User: What is the target, and where does the binder sit on it?

Target: MEQSHSNIQVRQDTRKLGEILSDDFFEIGSSGNTCNKEDCLESGVILTEMSLHNYQINLLADDVILATYYLVDKTRNRNTLRSSIWKHINGRWQLYFHQGTKTELQLVEFRNNRKNL

Starting binder: MSITAREFLELVSKEDPELGRELLKTYKELEKYMSPEELNQFVTATVEAGTKAGMSKVEQATAFISAGVALLFFLRDN

Predicted structure:
């Protein structure tokens, strides 16, 4: 059945994300809404025209990583700054926290601000 | 030291061909959202951080794939 096949694909994609998110994963969306792991696993996927820039990783501890980047979202005509905290838990890196923040900074301004720190 | 996405893929694939195939799949999806230069920088950042954390190449590739899947999810659903 076509419905059965689609459900299997959705469950497999959800399973991959479920293995990546820590059980206590928490997200603050760029709109100010929040999501826990269960909320994120129930979310749909909408294809968008986006580009990701200046991905950086900072090792904060042997088992904690901060990742940051700048995201251009042409579909929604907005830019966001993104931060993620990854933790090494049970032998694998799991996403602990993600936050998006809408920004009026242009990409060149963001790059200049990072250099001044 | 910087490393290209291709160089890292070759190293990983030699050690674990199945993981290499997963890494290549992740690269192909990420290339829809970042330039080749940005992908190389992402790979370099992962390898450098992973090496400082004492991770093997296999562990670095697994972490990269996980990071890529999470990014692709957040890029698709804002």
């Amino acid at each position: 059945m076509e419905q059965s096949h689609s459900n299997i694909q959705v469950r497999q994609d959800t399973r991959k994300l479920g293995e990546i998110l820590s059980d206590d994963f928490f997200e603050i969306g760029s709109s100010g809404n929040t999501c826990n792991k269960e909320d994120c696993l129930e979310s749909g996927v909408i294809l968008t025209e986006m580009s990701l820039h200046n991905y950086q990783i900072n090792l904060l501890a042997d088992d904690v990583i901060l990742a940051t980047y700048y995201l251009v979202d042409k579909t929604r005509n907005r830019n966001t700054l993104r931060s993620s905290i990854w933790k090494h838990i049970n032998g694998r890196w799991q996403l602990y926290f993600h936050q998006g923040t809408k920004t009026e900074l242009q990409l060149v301004e963001f790059r200049n601000n990072r250099k001044n720190l | 030291m910087s490393i290209t996405a291709r160089e890292f893929l070759e190293l990983v694939s030699k050690e674990d061909p199945e993981l290499g195939r997963e890494l290549l799949k992740t690269y192909k999806e990420l290339e829809k959202y970042m330039s080749p230069e940005e992908l190389n920088q992402f790979v370099t950042a992962t390898v450098e951080a992973g090496t400082k954390a004492g991770m093997s190449k296999v562990e670095q590739a697994t972490a990269f794939i996980s990071a890529g899947v999470a990014l692709l999810f957040f890029l698709r659903d804002n």

Expert: The target is a DUF4440 domain-containing protein from Bacillaceae. The site spans strands bearing target Met50, Leu52, Tyr55, Ile57 and Trp86, a helix bearing Leu17 and Ile20, and nearby loops. The binder is a helical minibinder of 78 residues. All structures and outcomes here come from computed predictions, not from measurements.

User: The first round combines the binder mutations F42I and A70I. Phe42 rests on target Tyr55, and Ala70 on target Trp86. What happens?

Expert: The variant ranks far worse than the start, which remains the best design so far. It has no reliable modelled placement, so its contacts are unknown. Losing a ring or crowding Trp86 could be responsible.

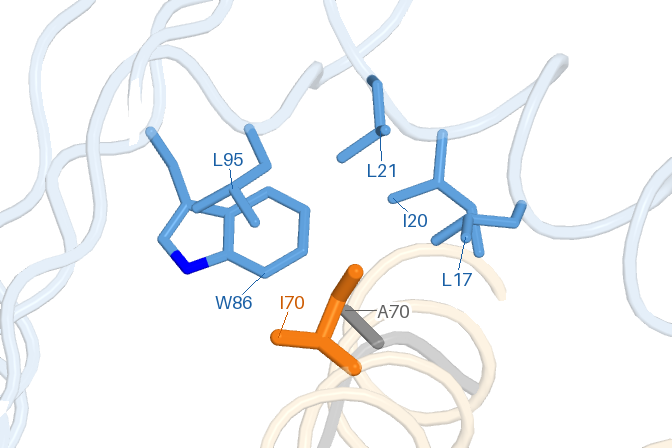
A70I near target Ile20, Trp86 and Leu95, with the old side chain gray, the new one orange and target residues blue. Only one of the repeated predictions is pictured each time, with dashes for its possible hydrogen bonds; the discussion ignores those that don't recur across predictions.

User: What about K25A, M34F and F42A? Lys25 lies near the like charge of target Lys16, while Met34 and Phe42 touch target Leu52 and Tyr55, respectively.

Expert: This is a much poorer predicted binder, with no dependable pose. Any relief of charge repulsion is apparently outweighed, though the three effects cannot be separated.

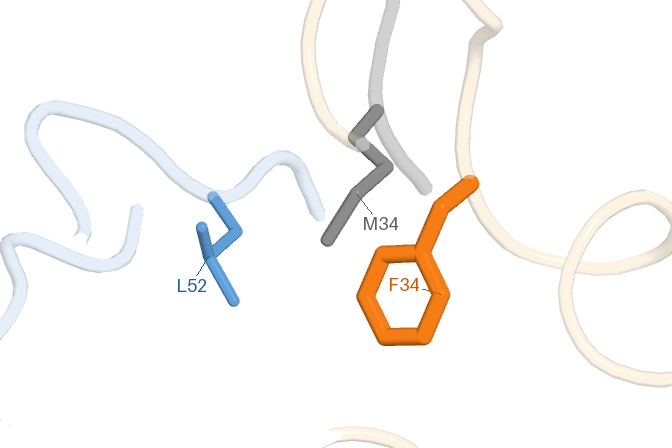
M34F beside target Leu52.

User: Next come A53G, F73I and F74Y. Ala53 touches target Leu59, Phe73 meets target Leu17, and Phe74 sits among target Phe25, Glu27, Leu95 and His98.

Expert: Together they are expected to hurt badly, and the binder's position becomes uncertain. Glycine may loosen helix 3, or the altered side chains on helix 4 may fit poorly.

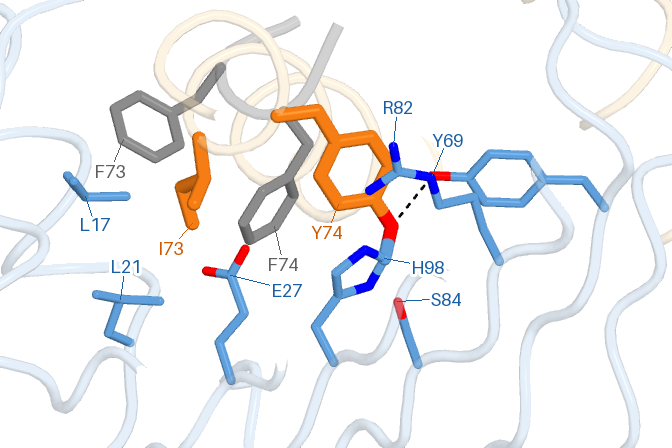
F74Y and F73I near target Leu17, Glu27 and His98.

User: And F42I with S66W and V69M? Phe42 contacts target Tyr55, while Ser66 and Val69 both lean on target Ile20.

Expert: That ranks worse, so the start stays. No trustworthy arrangement emerges to explain it, although two larger side chains might crowd the target helix.

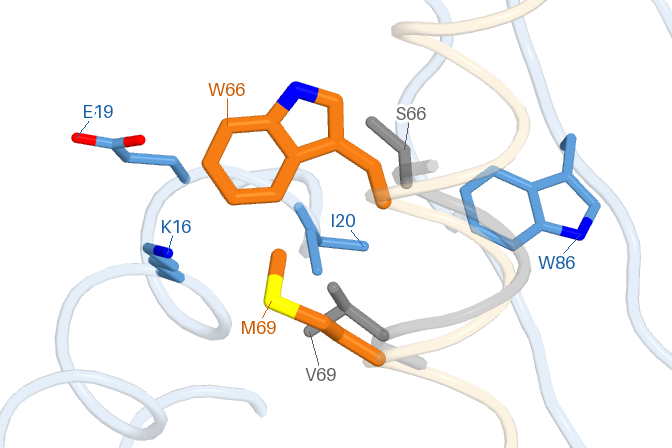
S66W and V69M near target Lys16, Ile20 and Trp86.

User: What does A67F do alone? Ala67, on helix 4, touches target Trp86.

Expert: It ranks far better and becomes the best design so far. Phe67 keeps the Trp86 contact and also reaches target Ile57. The ring probably fills hydrophobic space that a methyl group leaves empty.

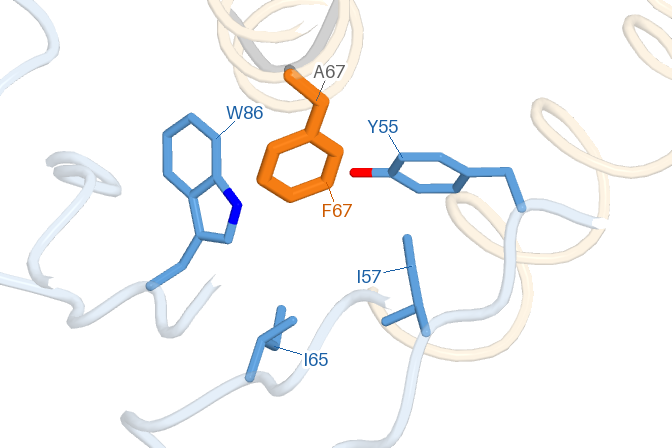
A67F among target Tyr55, Ile57, Ile65 and Trp86.

User: With Phe67 in place, how does T46I fare? Thr46, on helix 3, only grazes target Ile57.

Expert: It gives a much poorer predicted binder. Ile46 does settle against Ile57, while binder Phe73 trades target Cys40 for Asp13. That may reflect a shifted fit, but the contacts do not explain so large a drop.

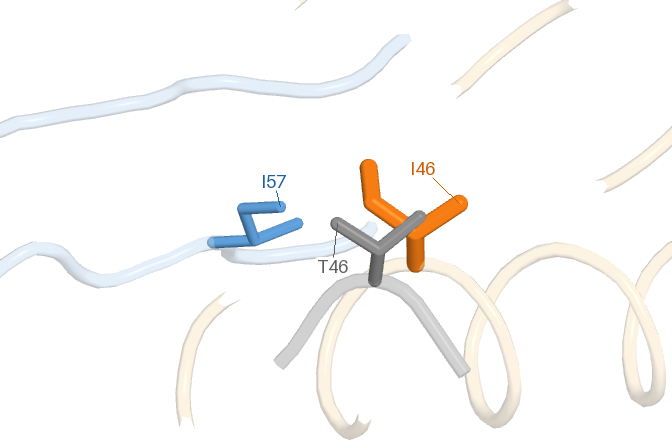
T46I beside target Ile57.

User: How about E29S with F74Q? Glu29 has no lasting target contact, and Phe74 lies against target Phe25, Glu27, Leu95 and His98.

Expert: The pair ranks far worse. Of those partners, Gln74 keeps only His98, with a hydrogen bond, while binder Arg76 picks up target Ile46. Lost aromatic packing is a plausible cause, though E29S could contribute.

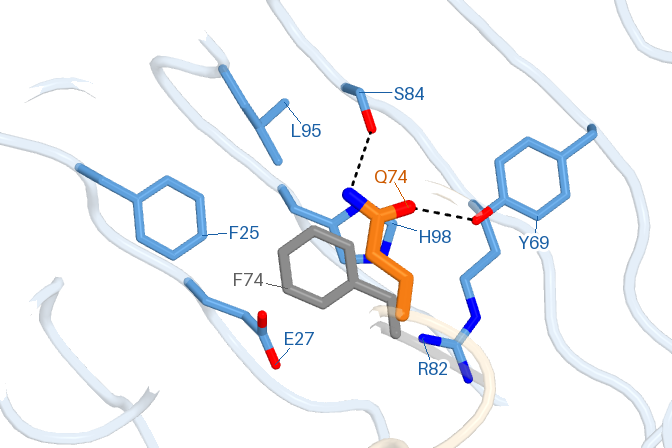
F74Q among target Phe25, Glu27, Leu95 and His98.

User: Another round pairs F42E with F73H. Phe42 meets target Tyr55, and Phe73 touches target Leu17 and Cys40.

Expert: These are expected to hurt greatly, and the complex cannot be modelled with confidence. Both put polar groups where hydrophobic rings make contact, which probably suits those surfaces poorly.

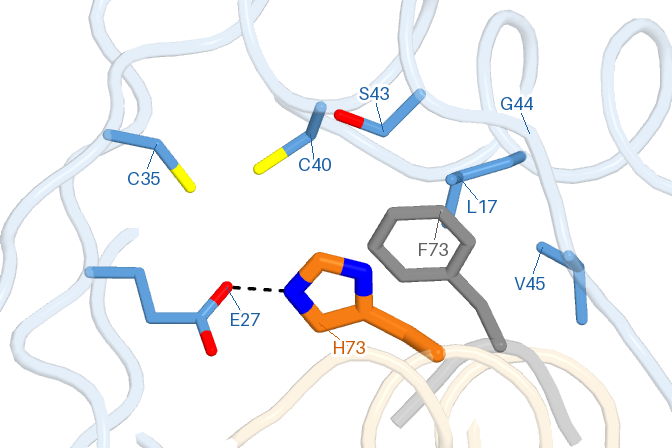
F73H near target Leu17, Cys40 and Val45.

User: What of E38M? Glu38, on helix 3, hydrogen-bonds to target His53 and the Asn54 backbone, and forms a salt bridge with target Arg111.

Expert: It ranks worse. Met38 lies against target Leu52 and His53 without those polar links. Binder Tyr33 also loses its packing with target Met50, as binder Leu71 does with target Tyr55. Hydrophobic contact seems a poor substitute for the carboxylate.

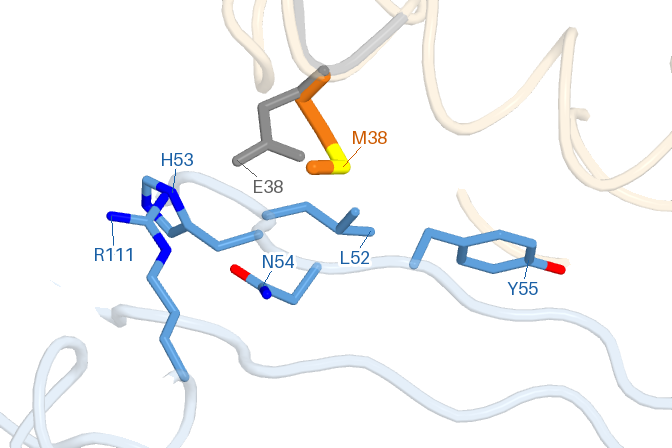
E38M near target Leu52, His53, Asn54 and Arg111.

User: Consider A53L with L75F. Ala53 touches target Leu59, and Leu75 touches target Met50 and Leu71.

Expert: This is a better predicted binder, and both mutations are carried forward. Leu53 extends to target Asp62 and Trp93, and Phe75 adds target Leu52. Binder Ala49 and Lys52 gain target Leu59, while binder Met55 loses Trp93. Fuller packing probably helps, but neither mutation can be credited alone.

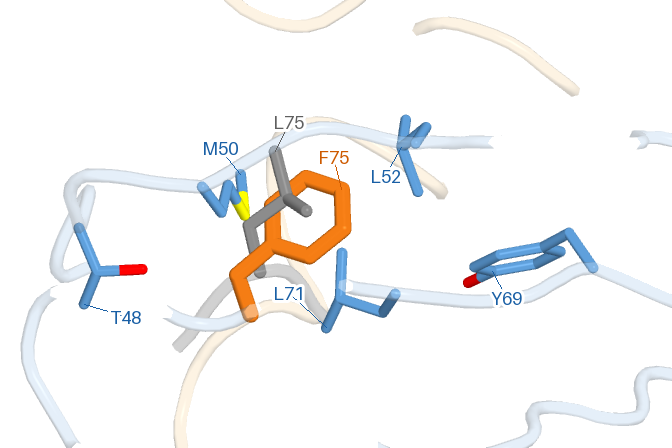
L75F near target Met50, Leu52 and Leu71.

User: Now Y33N, F67H and F75M. Tyr33 touches target Met50 and pairs backbones with target Leu52. Phe67 contacts target Ile57 and Trp86, and Phe75 contacts target Met50, Leu52 and Leu71.

Expert: The trio ranks far worse. Asn33 and Met75 keep those partners and add hydrogen bonds. His67 hydrogen-bonds to Trp86 but exchanges Ile57 for target Tyr55, and binder Glu38 loses its bond to target Asn54. Burying a polar ring at position 67 may be costly, though this round does not isolate it.

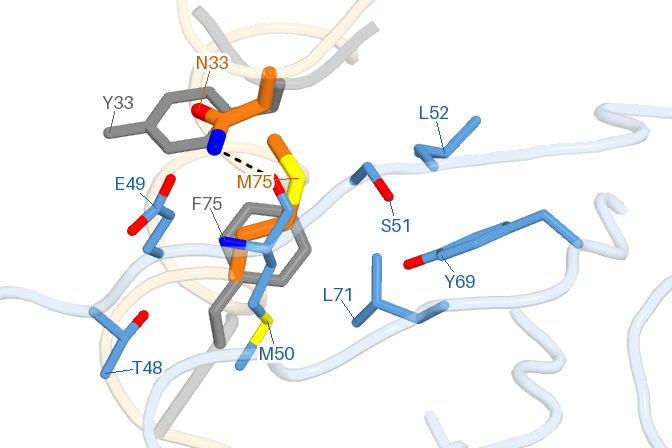
F75M and Y33N near target Thr48, Met50 and Leu52.

User: What about E38S, K52F and L53H? Glu38 links to target His53, Asn54 and Arg111. Lys52 and Leu53 share target Leu59, and Leu53 also reaches target Asp62 and Trp93.

Expert: The result is a far poorer predicted binder. Ser38 bonds only to the target Leu52 backbone, Phe52 finds no stable partner, and His53 of the binder retains just Leu59. Binder Tyr33 loses its backbone pairing, and Ala49 its Leu59 contact. Helix 3 seems to lose its hold at both ends.

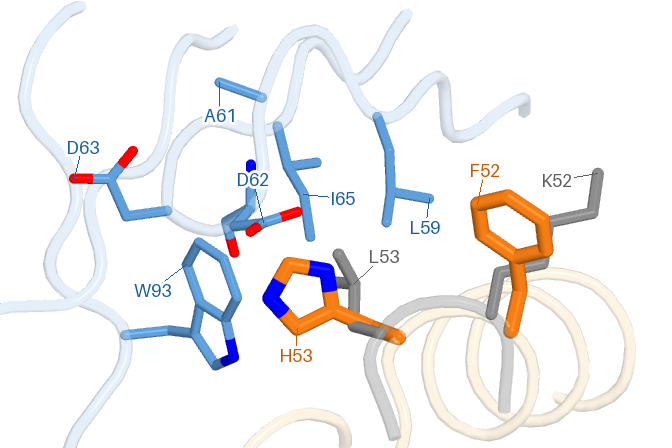
L53H and K52F near target Leu59, Asp62 and Trp93.

User: And A63R? Ala63, on helix 4, just brushes target Trp93.

Expert: It is expected to hurt. Arg63 lies against Trp93, so the contacts alone give no explanation. Confining a long, charged side chain may cost more than it returns.

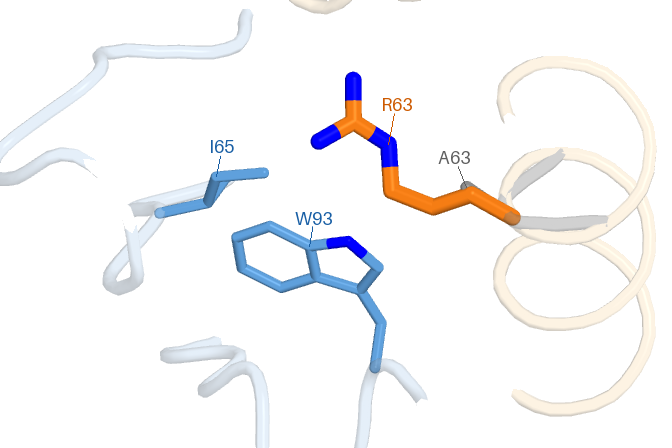
A63R near target Ile65 and Trp93.

User: How does E38T compare, replacing the glutamate that engages target His53, Asn54 and Arg111?

Expert: It ranks worse. Thr38 instead touches target Leu52 and hydrogen-bonds to its backbone. Like methionine, threonine lacks the negative charge that appears to matter here.

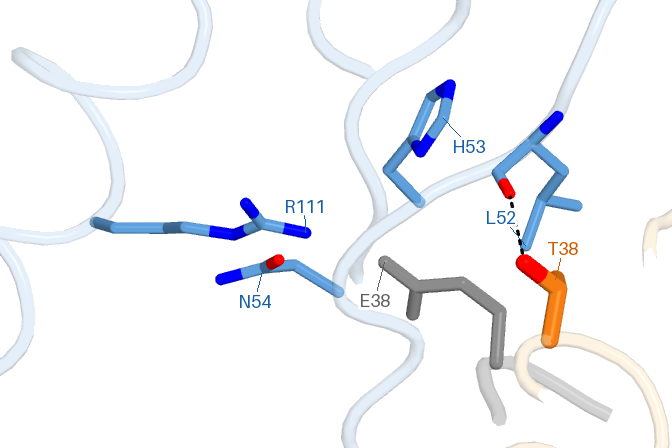
E38T near target Leu52, His53 and Arg111.

User: What happens with L53K, where leucine contacts target Leu59, Asp62 and Trp93?

Expert: Lysine makes a poorer predicted binder. It keeps all three partners and adds hydrogen bonds to the backbones of target Ala61 and Asp62. Those may not repay the cost of drawing a charge partly out of water.

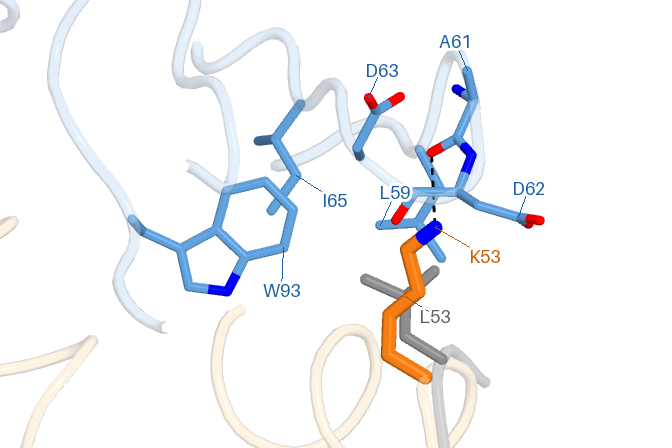
L53K near target Leu59, Ala61, Asp62 and Trp93.

User: Next is M34A. Met34 sits in a binder loop against target Leu52.

Expert: This is expected to help, and it joins the best design so far. Ala34 still touches Leu52. Binder Gln41 gains a hydrogen bond to target Asn54 and Phe67 reaches target Ile65, although Ala49 loses target Leu59. A smaller side chain may let the helices settle more favorably.

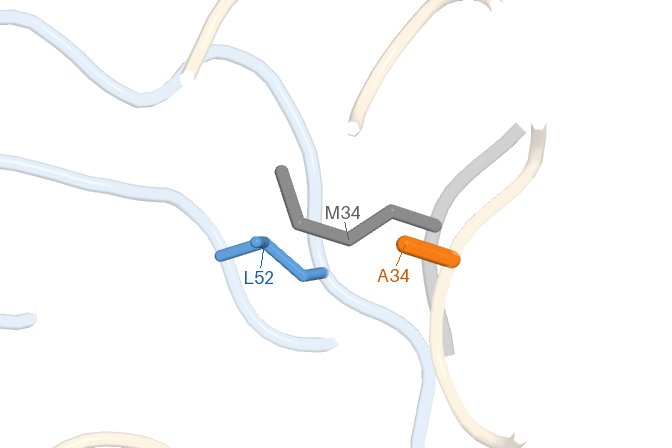
M34A beside target Leu52.

User: On that background, what does E38R do? Glu38 still engages target His53, Asn54 and Arg111.

Expert: It ranks far worse. Arg38 retains only packing against His53. Binder Ala34 loses target Leu52, and Gln41 its bond to the target Tyr55 backbone. Reversing the charge removes the salt bridge and probably repels Arg111 too.

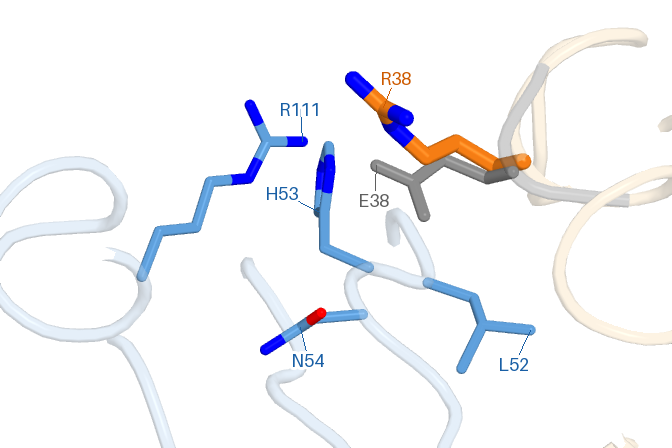
E38R near target His53, Asn54 and Arg111.

User: How about A61G, L71D and F75M? Binder Ala61 has no regular target partner, binder Leu71 touches target Leu52, Tyr55 and Tyr69, and Phe75 now touches target Met50 and Leu71.

Expert: The combination ranks better, and all three are kept. Gly61 stays out of contact, Asp71 hydrogen-bonds to Tyr69, and Met75 adds Leu52 plus a backbone hydrogen bond to target Thr48. Binder Phe74 gains target Phe25 and Asp77 bonds to target Ser43, while Ala34 leaves Leu52. The new bonds may offset the leucine's lost packing, but each mutation's share is unknown.

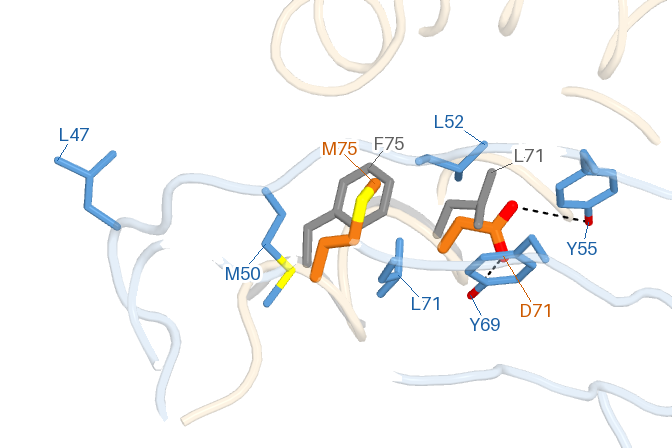
F75M and L71D near target Met50, Leu52 and Tyr69.

User: And Y33F? Tyr33 rests on target Met50 and pairs backbones with target Leu52.

Expert: The ranking is essentially unchanged, so Tyr33 stays. Phe33 preserves both interactions, suggesting that the hydroxyl matters little, although binder Gln41 loses its hydrogen bond to target Asn54.

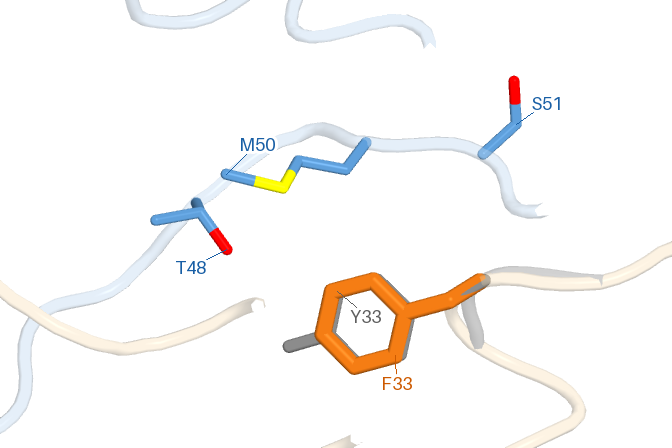
Y33F near target Thr48, Met50 and Ser51.

User: Which design ranks best overall?

Expert: It is the one carrying M34A, A53L, A61G, A67F, L71D and L75M relative to the start. It ranks far better than the start, and its predicted interface is confident.

Final binder: MSITAREFLELVSKEDPELGRELLKTYKELEKYASPEELNQFVTATVEAGTKLGMSKVEQGTAFISFGVADLFFMRDN

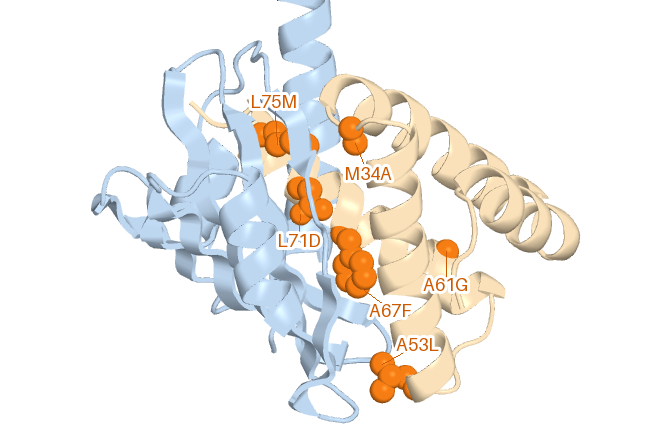
The final complex, with the target pale blue, the binder pale orange and side chains that differ from the start as orange spheres.

User: What does this target want from a binder?

Expert: The predictions favor hydrophobic packing supported by specific polar links. The clearest single gain is Phe67, against target Ile57, Ile65 and Trp86. Binder position 38 favors glutamate, facing target His53, Asn54 and Arg111, over methionine, threonine and especially arginine. Binder position 53 favors leucine over lysine beside target Leu59 and Trp93, position 34 favors alanine over methionine, and position 33 accepts tyrosine or phenylalanine.

Binder Phe42, Phe73 and Phe74 look worth keeping, and Asp71 and Met75 fit near target Tyr69 and Met50, though the evidence for all five comes from combined mutations. The predictions disfavor isoleucine at binder position 46 and arginine at 63, where added contact comes with a worse ranking.